User: The target is endoribonuclease YbeY from Candidatus Nitrosacidococcus: MKVTTHVQYTIPNAKNFPSKLDFKLWVKTTLADHLKNTQVTIRIVHAQEMEDLNWRYRGKKGTTNILSFPISDTLSIASYKIPLGDLIICAPVVAREALEQNKDEKAHWAHLTIHGVLHLLGFDHQYEDEAQYMEAKEIAILEQLGYSHPYEINSE

The starting minibinder is: MKYWTMSHEYIDDDGNKVRIIQVFIDDPDVDPDERLVRVEVIYEGKRILFEKDENGKLVKVKEE

Predicted complex (target, then binder):
């Protein structure tokens, strides 16, 4: 199984964000059980671009931390050459959330990236049992990477 | 009907340039899960077009 992670930094000072190697490790770890050769594209954006995408894609005003754009599960499953999809991550929102939640910022980047990759795989959290399964996978992957529990409860 | 697109280019494992274009309905009244209506793949000079059928499944409809 071969995993390719393409990272696009669309804002200056990319050194203030996780490295391409950080993203590659997080994506590869999340896809460890995936048997197909896979590509994921991650685009790091500022608030203006995320607000536009959130409106166009979700019909919601304002920013969000991450958007996932899967390239059809049918296409991804049927062909090893078609990428799994795209993740759009809003750097200022990630930084703000990490501060507000008293989280290590790199751990928060990792959690959101893992979460986004699981969405690209077709995991969903629309129903409670699906959300519990997805959360358990996120926790297990983060623990394997050496990060603490991703949900805020452990702040004290 | 208004549309917007998201496109990406990458180099596959064999060194070929691949471009993927996803076409979404630009209408906030359409459910987000239903907004993706077309995917174009440009690969080795070919253009492959996928569109939703009557069951909402993306199927290949054209190759040039």

Advisor: All structures and binding effects here are computed estimates that await experimental testing.

User: Suppose the binder carries Met6 to Gly, Tyr10 to Trp and Asp13 to Asn. Does it bind more poorly?

Advisor: Yes, it is predicted to. Positions 6 and 10 sit in the first strand and 13 in a loop, but neither design docks reliably, so contacts cannot explain the loss.

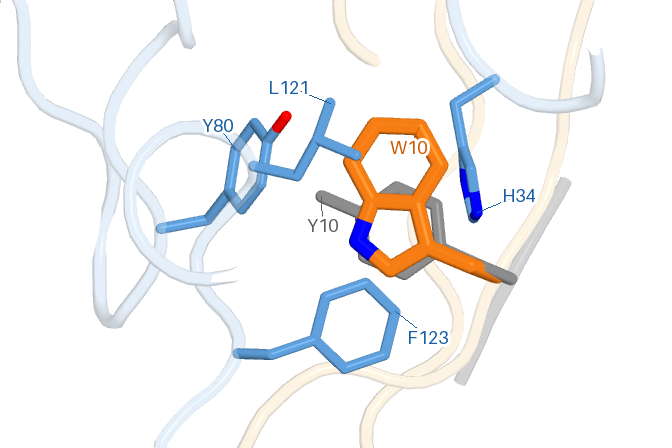
Tyr10 to Trp (old side chain gray, new orange) with target His34, Tyr80 and Phe123 (blue), the old binder overlaid on the new pose. These views use one predicted model apiece and draw its polar contacts as dashes; only those that persist from model to model count as bonds in the text.

User: How does Tyr10 to Arg with Asp26 to Ser rank against the parent?

Advisor: About level in the predictions, so the starting design stays the parent. Arg10 touches target His6 and Pro83, hydrogen-bonds to Thr41 and forms a salt bridge with Asp86, without evident benefit. Loop residue Ser26 makes no lasting contact.

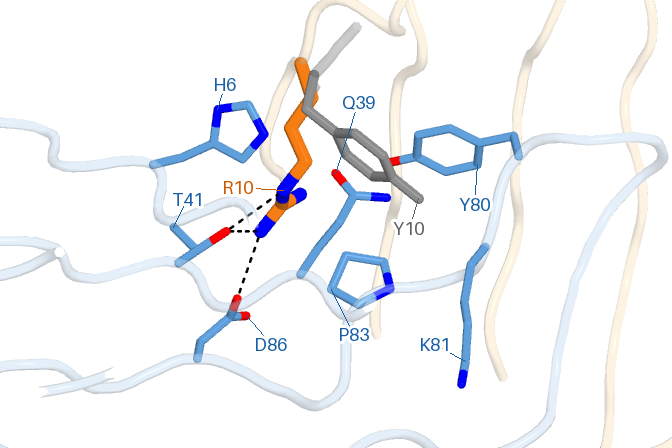
Tyr10 to Arg, with target His6, Thr41, Pro83 and Asp86.

User: Rate Asp26 to Glu, Pro32 to Leu and Arg35 to Val: helps, hurts or neutral?

Advisor: Hurts predicted binding. All three sit in loops, and there is no dependable pose to show why.

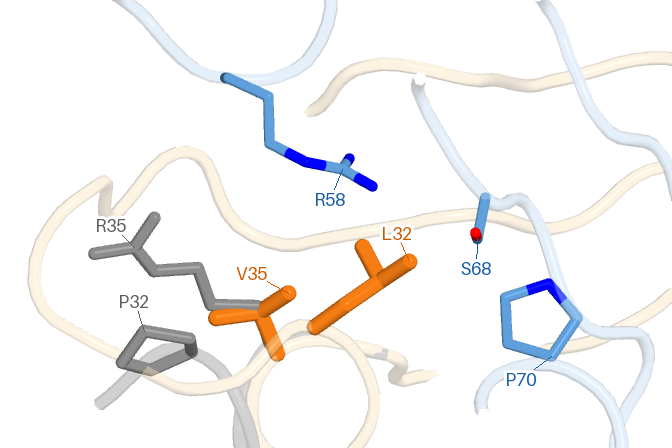
Arg35 to Val and Pro32 to Leu with target Arg58, Ser68 and Pro70, the old binder overlaid on the new pose.

User: Would Met6 to Glu with Asp13 to Lys make a poorer binder?

Advisor: Yes, a poorer one is expected. The first strand gains a charge and a loop charge reverses, but uncertain docking leaves the cause open.

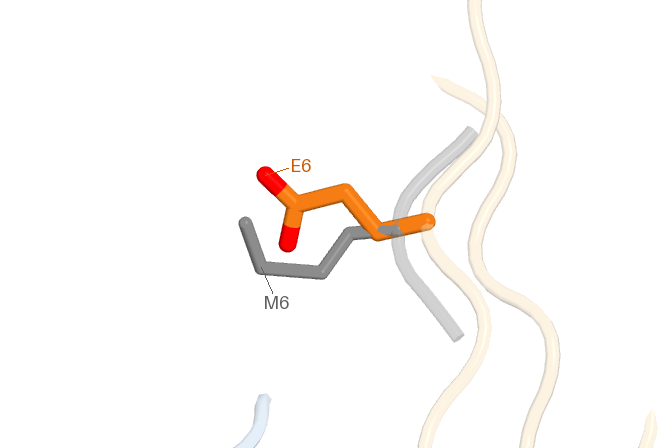
Met6 to Glu, the old binder overlaid on the new pose.

User: Where does His8 to Met with Asp13 to Glu rank?

Advisor: Above the parent in predicted binding, so both swaps carry forward. A defined pose emerges, with first-strand Met8 against target Arg43 and Glu13 in a salt bridge with target Lys2. Flexible methionine may suit arginine's hydrocarbon stem, and glutamate reaches farther than aspartate, but their contributions cannot be separated.

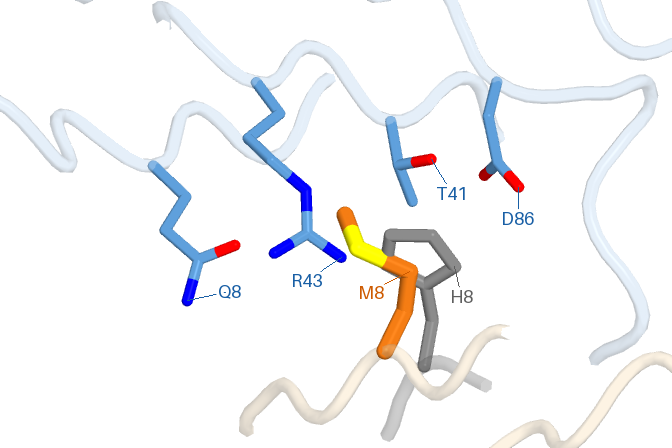
His8 to Met, with target Thr41, Arg43 and Asp86.

User: Does Met8 to His with Val39 to Ile help or hurt?

Advisor: It hurts predicted binding badly, and the pose becomes uncertain. Losing methionine's contact with target Arg43 is a plausible cause, since third-strand Val39 only grazes target Ile71 and Ile82, though the bulkier Ile39 could contribute.

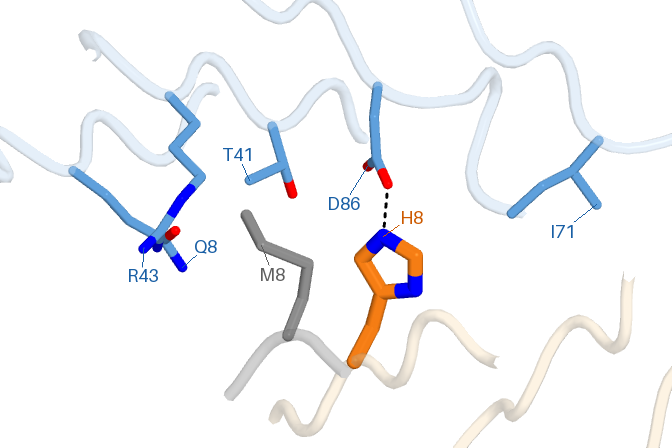
Met8 to His, with target Arg43, Ile71 and Asp86.

User: Suppose Tyr10 to Phe and Gln22 to Tyr are present. Is binding poorer?

Advisor: Yes, as modelled. Without the hydroxyl, position 10 loses hydrogen bonds to target Gln39 and the Lys81 backbone, though it rests against His6, Gln39 and Thr41. Second-strand Tyr22 keeps a hydrogen bond to target Asp86 and adds contact with Phe69. The pose shifts and binder Trp4 leaves target Tyr57 and Phe69, so blame is hard to assign.

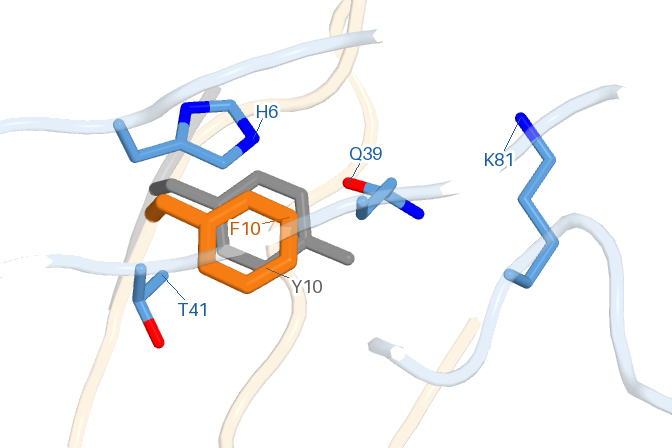
Tyr10 to Phe, with target His6, Gln39, Thr41 and Lys81.

User: How does Glu13 to Arg with Lys60 to Tyr rank?

Advisor: Below the parent, by prediction. The salt bridge to target Lys2 gives way to neighbouring positive charges, which probably repel. Position 60, in the fifth strand, also loses its hydrogen bond to target Tyr80.

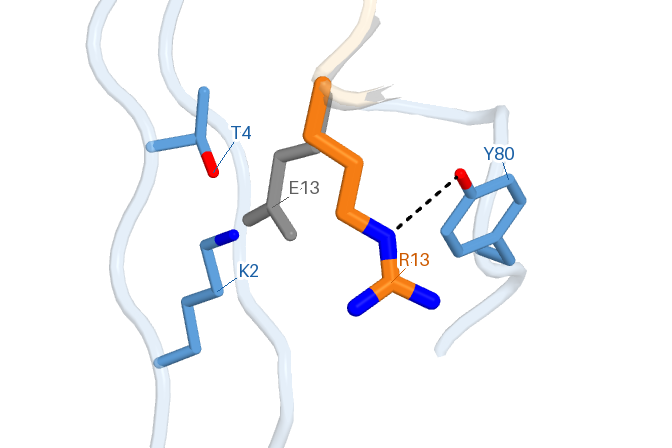
Glu13 to Arg, with target Lys2, Thr4 and Tyr80.

User: Rate Glu13 to His, Arg35 to Phe and Tyr43 to Phe.

Advisor: They hurt computed binding severely, leaving no reliable pose. In the parent, Glu13 pairs with target Lys2, Arg35 hydrogen-bonds to the backbone of target Arg56 and Tyr57, and Tyr43 touches target Lys81. The loss may reflect His13 lacking the negative charge and Phe35 lacking side-chain donors.

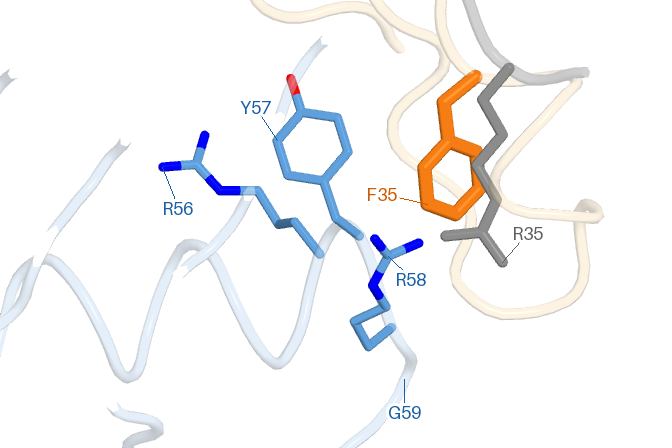
Arg35 to Phe, with target Arg56, Tyr57 and Arg58.

User: Would Tyr10 to Trp with Val41 to Pro weaken binding?

Advisor: Yes, greatly, the predictions say, and docking becomes uncertain. Tryptophan may not reproduce tyrosine's hydrogen bonds to target Gln39 and Lys81. Proline could distort the third strand, where Val41 meets target Ile82.

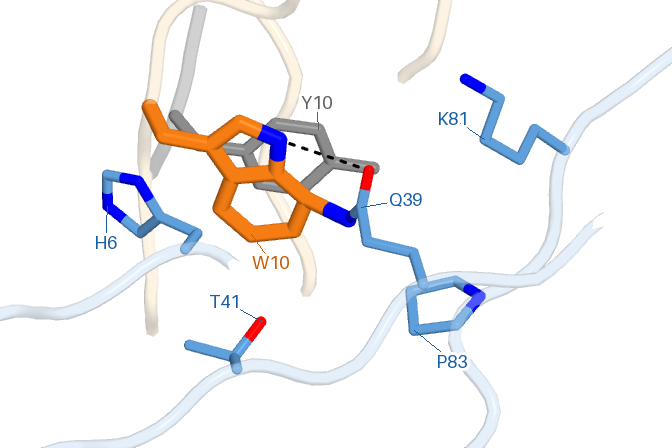
Tyr10 to Trp, with target His6, Gln39 and Lys81.

User: Where does Tyr10 to Phe with Arg35 to Glu stand?

Advisor: Far below the parent in predicted binding, with no settled pose. Both swaps remove hydrogen-bond donors, and glutamate is probably a poor partner for the backbone at the end of the target helix carrying Arg56 and Tyr57.

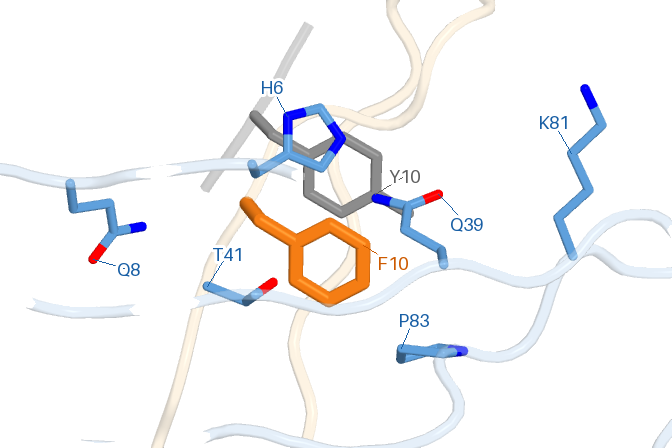
Tyr10 to Phe, with target His6, Gln39 and Pro83.

User: Are Tyr10 to Gln, Glu13 to Val and Phe24 to His helpful, harmful or neutral?

Advisor: Very harmful, as computed, and no clear pose remains. Position 10 loses its ring against target His6, and position 13 its charge beside target Lys2. In the second strand, polar His24 may suit target Tyr57 and Phe69 less than phenylalanine does.

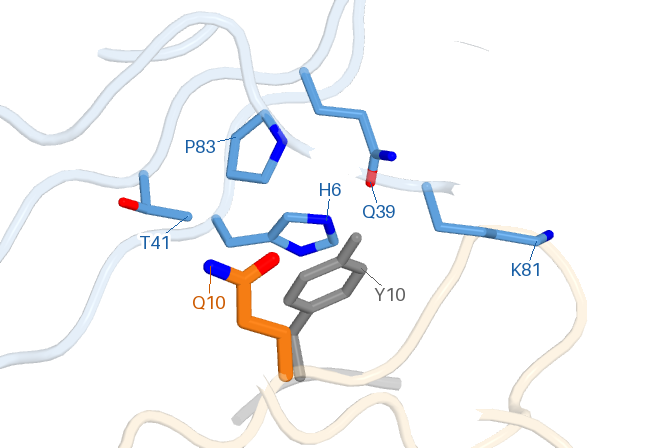
Tyr10 to Gln with target His6, Gln39 and Lys81, the variant overlaid on the parent's pose.

User: Suppose Val23 to Ile, Glu40 to Tyr and Leu58 to Phe are present. Is the binder poorer?

Advisor: Yes, it is expected to be. Strand positions 23 and 40 have no persistent target contact either way. Fifth-strand position 58 trades target Ile71 and Ile77 for Ser72, Leu75 and a backbone hydrogen bond to Thr74. The pose shifts and binder Asp12 loses its salt bridge to target Lys81, perhaps outweighing the gains.

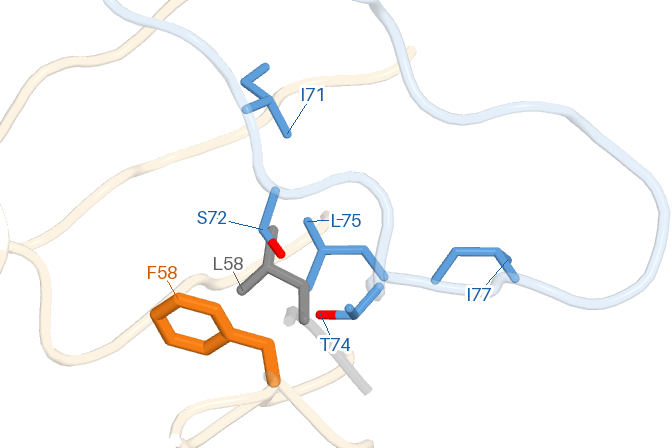
Leu58 to Phe, with target Ile71, Ser72, Leu75 and Ile77.

User: How does Glu13 to Asn with Leu36 to Val rank?

Advisor: Far below the parent in the predictions, without a trustworthy pose. Neutral asparagine cannot keep the salt bridge to target Lys2. Loop residue Leu36 only brushes target Pro70 and Ile71, but it might support the binder's own fold.

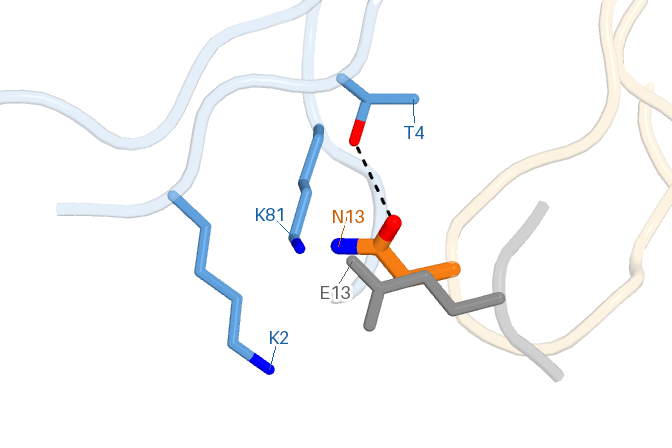
Glu13 to Asn, with target Lys2, Thr4 and Lys81.

User: Rate Met6 to Tyr, Glu13 to Asp and Phe50 to Tyr.

Advisor: Together they help predicted binding, and this variant becomes the parent. Tyr6 keeps methionine's packing against target Phe69 and Asp86 and adds a hydrogen bond to Asp86. Asp13 leaves target Lys2 for Tyr80 and a salt bridge with Lys81. Fourth-strand Tyr50 trades target Ile77, Tyr80 and Ile82 for Leu75 and a hydrogen bond to the Ser76 backbone. The new hydroxyls may help, but the pose shifts and no swap is isolated.

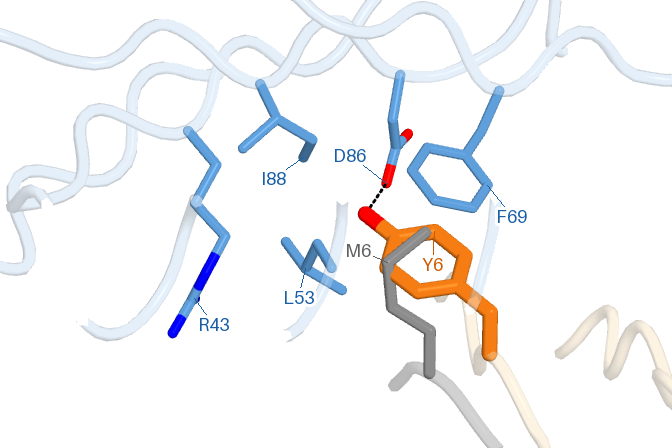
Met6 to Tyr, with target Arg43, Phe69 and Asp86.

User: Would Tyr10 to Phe with Val18 to Ile make a poorer binder?

Advisor: No, a far better one is predicted, and both swaps are kept. Position 10 gives up hydrogen bonds to target Asp86 and the Gly85 backbone, retains Gln39, Ile71 and Pro83, and adds packing against Val40 and Gly85. Second-strand Ile18 rests on target Ile77, which valine only skims. Phe10 also appears in earlier losing variants, but with other swaps and a different parent pose; its present, more hydrophobic surroundings may favor a plain ring.

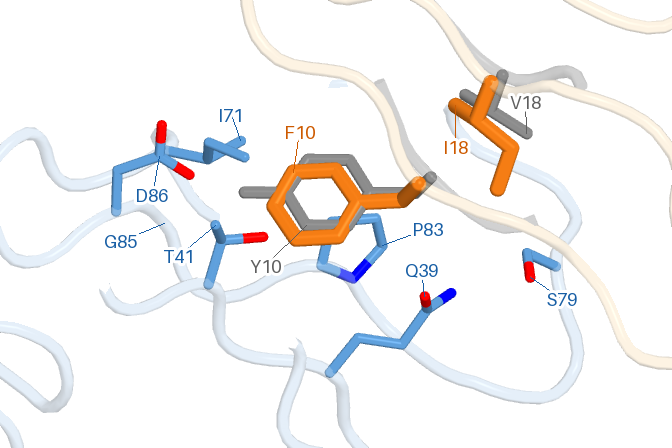
Tyr10 to Phe and Val18 to Ile, with target Gln39, Ile71, Pro83 and Gly85.

User: How does the variant with Lys2 to Ser, Phe10 to Tyr and Ile18 to Val rank?

Advisor: Far below the parent, as modelled. Tyr10 regains its hydrogen bond to target Asp86 but loses Val40 and Gly85, while Val18 lets go of target Ile77. Binder position 2 stays off the interface, so the two reversals probably cause the drop.

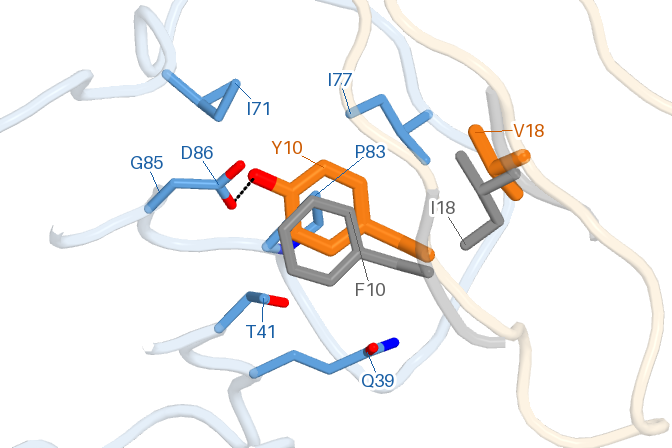
Phe10 to Tyr and Ile18 to Val, with target Ile71, Ile77, Gly85 and Asp86.

User: Does Phe10 to Ile with Lys60 to Gln help or hurt?

Advisor: It hurts predicted binding. Ile10 keeps target Gln39 and Pro83 but loses Val40, Ile71 and Gly85. Position 60 has no stable contact before or after, suggesting that position 10 needs the ring's size and shape as well as hydrophobicity.

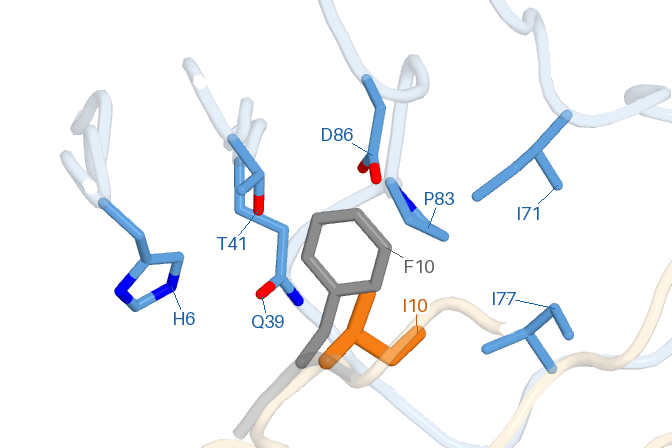
Phe10 to Ile, with target Gln39, Ile71 and Pro83.

User: Which design is best overall?

Advisor: The one carrying Met6 to Tyr, His8 to Met, Tyr10 to Phe, Val18 to Ile and Phe50 to Tyr, with position 13 back at Asp. It docks confidently and is predicted to bind far better than the start.

Its sequence is: MKYWTYSMEFIDDDGNKIRIIQVFIDDPDVDPDERLVRVEVIYEGKRILYEKDENGKLVKVKEE

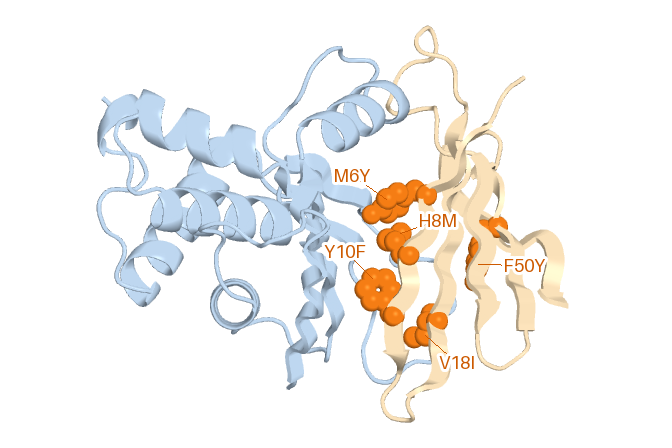
The final complex, with the target pale blue, the binder pale orange and side chains that differ from the start as orange spheres.

User: What does this target want from a binder?

Advisor: The predictions favor a first strand bearing Tyr6 to hydrogen-bond with target Arg43 and Asp86, flexible Met8 against target Ile71 and Gly85, and a nonpolar ring at position 10 among target Val40, Ile71 and Pro83. Aliphatic Ile18 and Ile20 cover target Ile77, while aromatic Trp4 and Phe24 meet target Tyr57 and Phe69.

Around that core, they favor an acid at position 13 beside a target lysine, and side chains that hydrogen-bond to the target backbone, such as Arg35 and Tyr50. They suggest avoiding a hydroxyl or smaller side chain at position 10 in the final pose, a neutral or positive residue at 13, loss of Arg35, and proline in the third strand, although each warning rests on swaps made in combination.